Interviewer: The target is a FecR protein domain-containing protein from unclassified Acidobacteriota, possibly just one domain of it, with this sequence: MTSIQPATVPSAAVLSTWQSHTWDNGISLTQVSALDRVFVRTRNSLYEIIVSSPASGDVLVRGGEFFPEFTSARVAGATLGGSFLKLRSIHVGFRLELSLGQSFVLTSPVERIDVATDVSVSG

The starting minibinder has 87 residues: SFDLDKSLDMHIEILRESAERRLSRGYNVPLLHEVPIGKKVLSFILTIDKKVKDPKKLEKIYQKQRKKMRKAMKKELAKQAKEEGKN

Structure prediction before any mutation:
Amino acid sequence: MTSIQPATVPSAAVLSTWQSHTWDNGISLTQVSALDRVFVRTRNSLYEIIVSSPASGDVLVRGGEFFPEFTSARVAGATLGGSFLKLRSIHVGFRLELSLGQSFVLTSPVERIDVATDVSVSG
Amino acid sequence: SFDLDKSLDMHIEILRESAERRLSRGYNVPLLHEVPIGKKVLSFILTIDKKVKDPKKLEKIYQKQRKKMRKAMKKELAKQAKEEGKN
Repeated sequence: MTSIQPATVPSAAVLSTWQSHTWDNGISLTQVSALDRVFVRTRNSLYEIIVSSPASGDVLVRGGEFFPEFTSARVAGATLGGSFLKLRSIHVGFRLELSLGQSFVLTSPVERIDVATDVSVSG
Repeated sequence: SFDLDKSLDMHIEILRESAERRLSRGYNVPLLHEVPIGKKVLSFILTIDKKVKDPKKLEKIYQKQRKKMRKAMKKELAKQAKEEGKN
């Protein structure tokens, strides 16, 4: 099994590095289907995310210490913490920010993302 | 057919909701948003200082952002239509 190398990330406060960053190791929720399952492995935890509304980023999330049961949340986006936030996306090397009403959860850095697409079988 | 203004309204609402959520928590707004348009993805930035609380000032910021995004999206669609017409 190959060791995972740290992803190259932009500088937290330097906008030009965010604009020039190659955003090819992650997903945008606006480009996935409703009810898709997204598994996000962070340094510390595994999160299972069911996408309720791709446009709004509304999800059900379970995993880690923050979510012992499926909980309604919104994917705010990818960030380094105290940095720019790339909206409605999840990227390797970045922390995942989830909004919960008036509060938020910031995960440890994302190491792996897997998208599972449900297949309906009619007969 | 593609409805530019409907798409634009959706993206502005994403920016507005995200900005206002951060402002309500007392944080600056440093957002990057990618908008797919045809064969390209356009990137847009919205920054708002955490001290901006006036709803009228915020609305002006969102309207200015909307105008900027609309112009860029129309230009890209026209460019893509012109390239297809060459054949």

Where do they meet?

Designer: The binder's first strand, around P30 to E34, pairs through its backbone with the target's strand at L85 and L87. The binder's first helix lies over target L87 and reaches the charged R74, R88 and E97. Binder I45, on the second strand, rests against the target's helical L15 and Q19. All structures and outcomes here are model predictions, and experiments might show something different.

Interviewer: Each trial is compared with the baseline, the top-ranked design up to that point. What happens with L32→W?

Designer: It ranks far lower. Binder L32 touches target W23 and K86 while its backbone hydrogen-bonds to L85 and L87. With tryptophan, the binder has no reliable placement. The double ring may be too bulky so close to the paired strands.

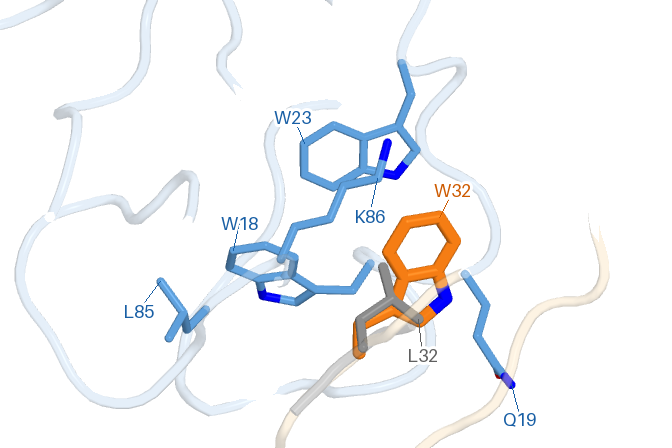
L32→W near target W18, Q19, W23, L85 and K86, with the old side chain gray, the new one orange and target residues blue. Throughout, dashed lines are the polar contacts of just the one model drawn; the text counts only contacts that most of the models share.

Interviewer: And its neighbor, H33→Q?

Designer: A much weaker binder is expected. Histidine lies against target L87, and with glutamine the docking becomes uncertain. A flat ring plausibly covers that leucine better than a flexible polar chain.

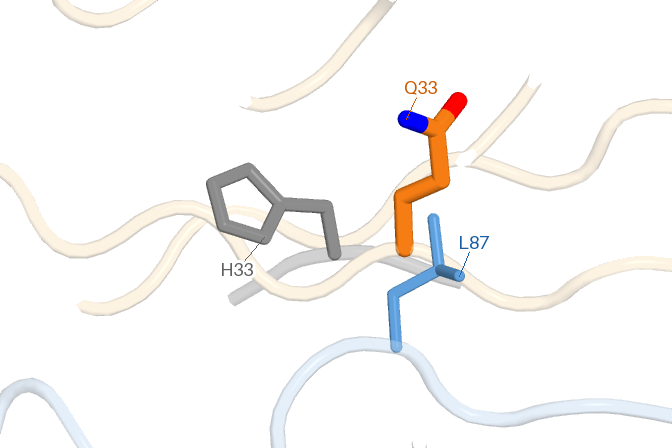
H33→Q beside target L87.

Interviewer: How about R22→S + R25→Q + I45→E?

Designer: That ranks far lower, with no dependable complex. In the baseline, R22 forms a salt bridge with target E97, R25 touches F104 and hydrogen-bonds to the S103 backbone, and I45 meets L15 and Q19. Two positive charges go and an acid replaces a hydrophobic group, so the blame can't be assigned.

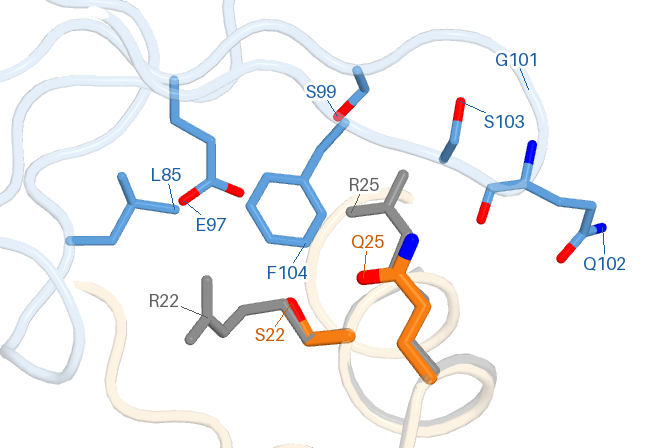
R22→S and R25→Q overlaid on the baseline pose, near target E97, S103 and F104.

Interviewer: What does L32→P do?

Designer: It ranks far below the baseline, and the binder finds no settled position. Proline lacks the backbone NH used in strand pairing, so it probably disrupts the bonding to target L85 and L87.

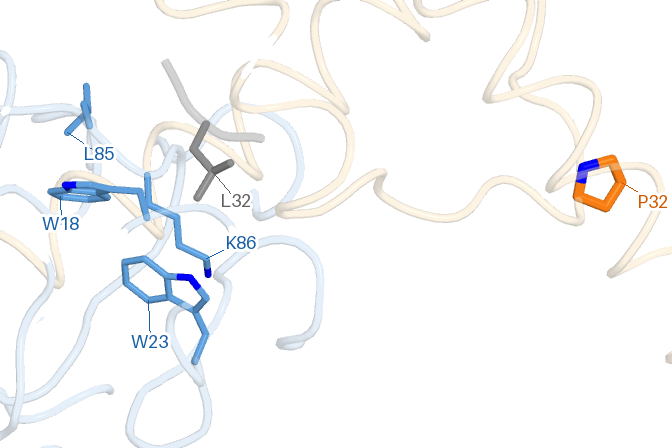
L32→P overlaid on the baseline pose, with target W18, W23, L85 and K86.

Interviewer: And P36→E?

Designer: The prediction is a much weaker binder, with no trustworthy placement. P36, in the binder's first strand, has no consistent contact with the target, so contacts don't explain this. Its rigidity might help shape the strand.

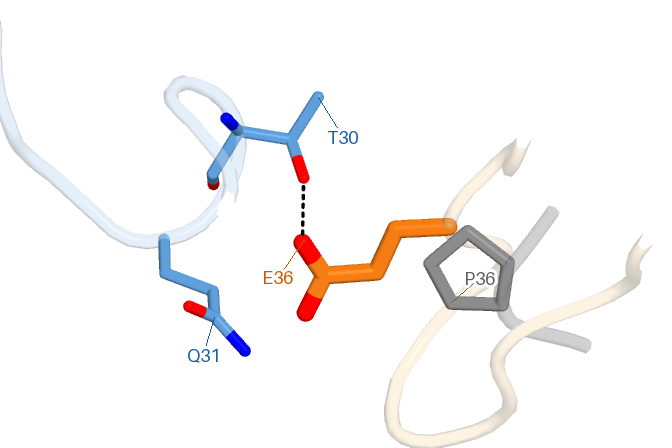
P36→E near target T30 and Q31.

Interviewer: In the first helix, what about M10→E?

Designer: It ranks lower. Methionine only grazes target A55, and glutamate makes no lasting contact. An acid probably gains little beside a small nonpolar residue.

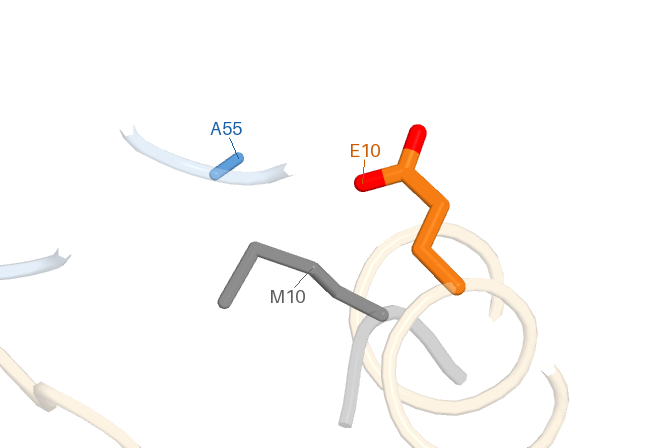
M10→E beside target A55.

Interviewer: Next is I14→L + E17→D + S18→W.

Designer: The ranking falls sharply and the docking is unresolved. In the baseline, I14 brushes target A55, L87 and R88, E17 forms salt bridges with R74 and R88, and S18 sits against L87. Aspartate may be too short, or tryptophan too large, but the trial doesn't separate the three.

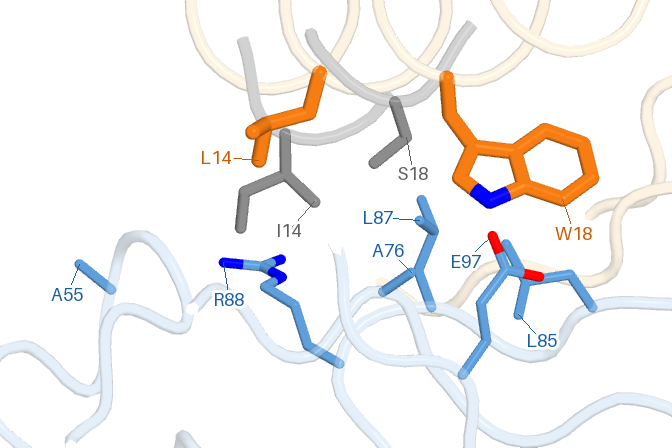
I14→L and S18→W near target A55, L87 and R88.

Interviewer: What about E17→D + L32→P + I45→K?

Designer: It is expected to bind far more weakly, and no clear arrangement emerges. The acid facing target R74 and R88 is shortened, and a charge goes in beside target L15. But L32→P alone already causes a large drop, so we learn little about the other two.

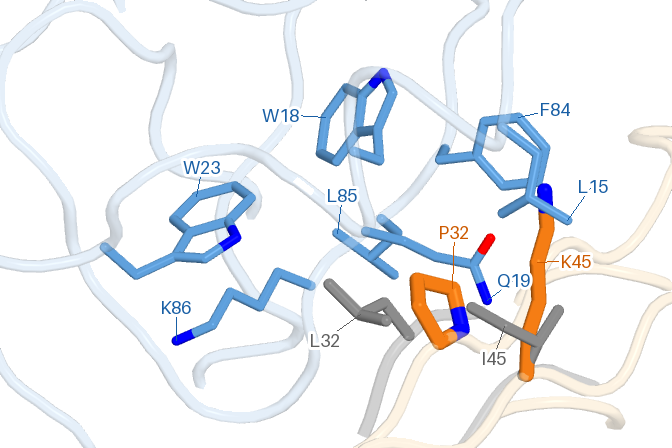
L32→P and I45→K overlaid on the baseline pose, near target L15, Q19, W23 and K86.

Interviewer: And I45→H by itself?

Designer: It ranks much lower, without a reliable pose. Isoleucine offers a branched hydrocarbon surface to target L15 and Q19, which a more polar ring probably matches poorly. That would also fit the glutamate and lysine variants, though they carry other substitutions.

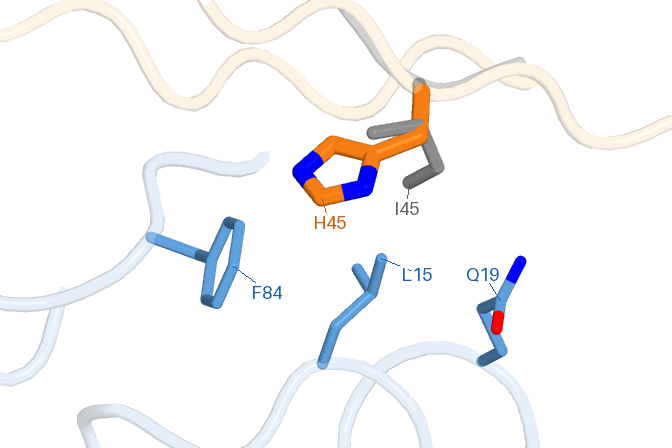
I45→H overlaid on the baseline pose, with target L15, Q19 and F84.

Interviewer: How does L32→F fare?

Designer: It ranks higher and becomes the baseline. Phenylalanine keeps leucine's contacts with target W23 and K86 and the backbone bonds to L85 and L87. It also reaches L15, W18 and Q19 on the target's helix. A single aromatic ring seems to fill space that leucine leaves open.

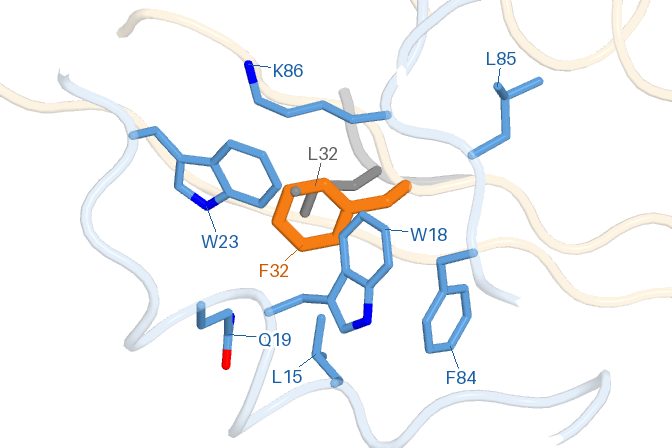
L32→F among target L15, W18, Q19, W23 and K86.

Interviewer: From there, Y27→Q + L31→I + H33→R?

Designer: That ranks far lower, and the binder's position is uncertain. In the baseline, Y27 in a loop touches target F104, L31 covers L85 and L87, and H33 also meets L87. Arginine could be unwelcome near target R88, and losing the histidine ring echoes H33→Q, but no substitution is isolated here.

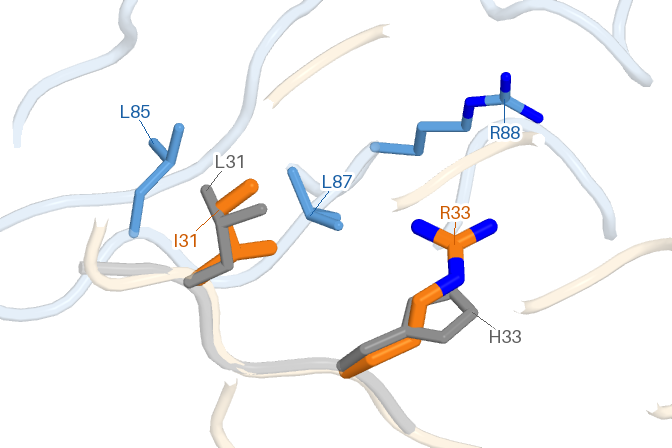
L31→I and H33→R overlaid on the baseline pose, with target L85, L87 and R88.

Interviewer: What happens with E34→F?

Designer: We should expect a much weaker binder, with no convincing docked structure. E34 lies along target K86 and forms a salt bridge with it. Phenylalanine can't supply that opposite charge.

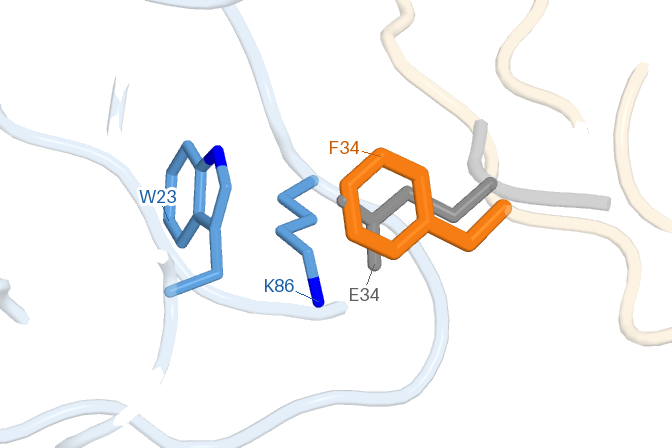
E34→F near target W23 and K86.

Interviewer: And E34→A?

Designer: This also ranks far lower and leaves the pose in doubt. Since both a small and a large uncharged residue do poorly, losing the pairing with target K86 is a likelier cause than crowding.

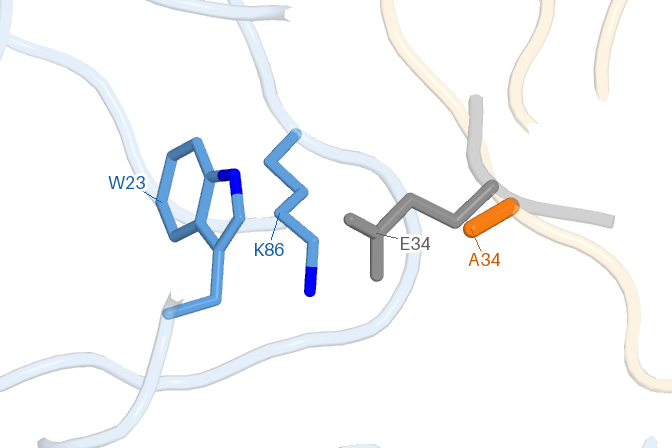
E34→A near target W23 and K86.

Interviewer: Back in the helix, what about R21→E?

Designer: This one is expected to be a stronger binder, and it is carried forward with F32. Arginine hydrogen-bonds to the backbone of target G101 but sits close to the positive R74. Glutamate hydrogen-bonds to target S99 instead. Relief of charge repulsion probably helps, although no salt bridge with R74 appears.

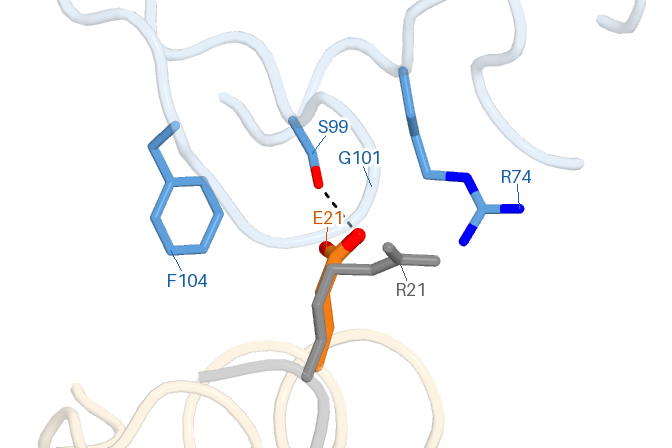
R21→E with target R74, S99, G101 and F104.

Interviewer: How does F32→W compare?

Designer: It ranks far below the baseline. Tryptophan retains the strand pairing and the contacts with target L15, W18, Q19 and K86, but loses W23. As with L32→W, the larger ring system seems to fit this space badly.

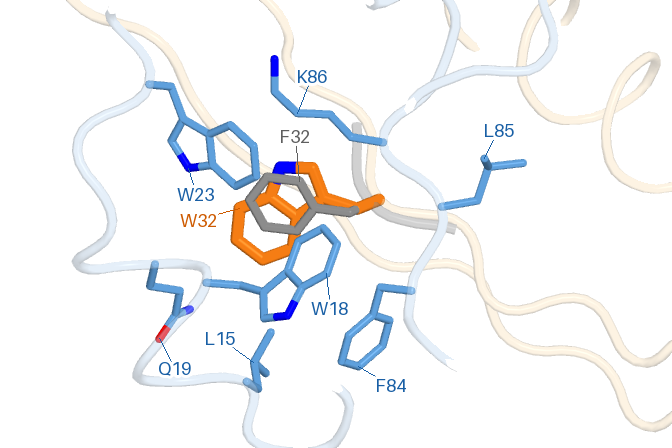
F32→W among target L15, W18, Q19, W23 and K86.

Interviewer: And I14→L + R22→L + F32→Y?

Designer: A much weaker binder is predicted. L14 still touches target L87 and R88, and Y32 keeps phenylalanine's contacts while adding a hydrogen bond to the W18 backbone. However, L22 gives up the salt bridge with target E97, and binder L15 loses touch with target L87. Those losses are plausible causes, though the substitutions aren't separated.

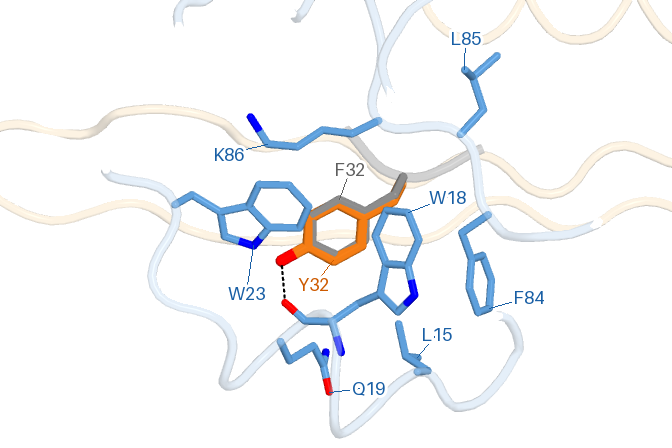
F32→Y with target L15, W18, Q19, W23 and K86.

Interviewer: What about Y27→L + P30→N + F32→Y?

Designer: It ranks higher and becomes the baseline. L27 lacks tyrosine's contact with target F104. N30 keeps proline's contact with F84 and backbone bond to L85, and adds a hydrogen bond to S83. Y32 no longer reaches target L15 but holds W18, Q19, W23, K86 and the strand pairing. Elsewhere, binder M10 settles against target A55, and binder R22 against L85. No single substitution can take the credit, but tyrosine is evidently tolerated at 32, which points toward positions 14 or 22 for the previous drop.

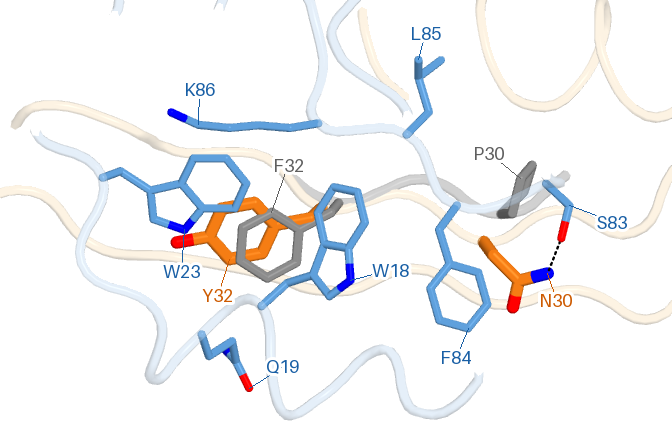
P30→N and F32→Y near target W18, Q19, W23, S83, F84 and K86.

Interviewer: Which design comes out on top overall?

Designer: That one, carrying R21→E + Y27→L + P30→N + L32→Y relative to the start. It ranks far higher than the starting design, and its interface is predicted with confidence. Its sequence is: SFDLDKSLDMHIEILRESAEERLSRGLNVNLYHEVPIGKKVLSFILTIDKKVKDPKKLEKIYQKQRKKMRKAMKKELAKQAKEEGKN

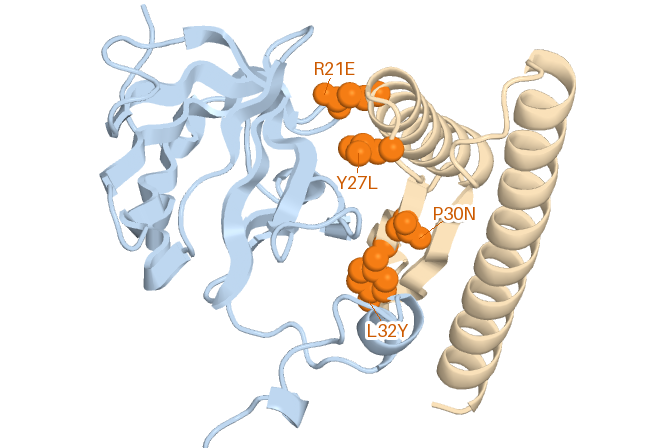
The final complex, with the target pale blue, the binder pale orange and side chains that differ from the start as orange spheres.

Interviewer: So what does this target want from a binder?

Designer: The predictions favor a strand paired with target L85 and L87, with a single aromatic ring, phenylalanine or tyrosine, at binder position 32 against target W18, Q19, W23 and K86. Around it, they favor histidine at 33 over L87, glutamate at 34 for K86, and hydrophobic isoleucine at 45 against L15 and Q19. Asparagine at 30 and leucine at 31 fit too, though neither is tested alone.

In the binder's helix, the favored design matches the target's charges: E17 faces R74 and R88, while R22 and R25 face E97, with that evidence coming from contacts and combined substitutions. Glutamate is preferred to arginine at 21, near target R74 and S99. The predictions argue against tryptophan or proline at 32, uncharged residues at 34, more polar replacements at 45, glutamine at 33, and glutamate in place of M10 or P36.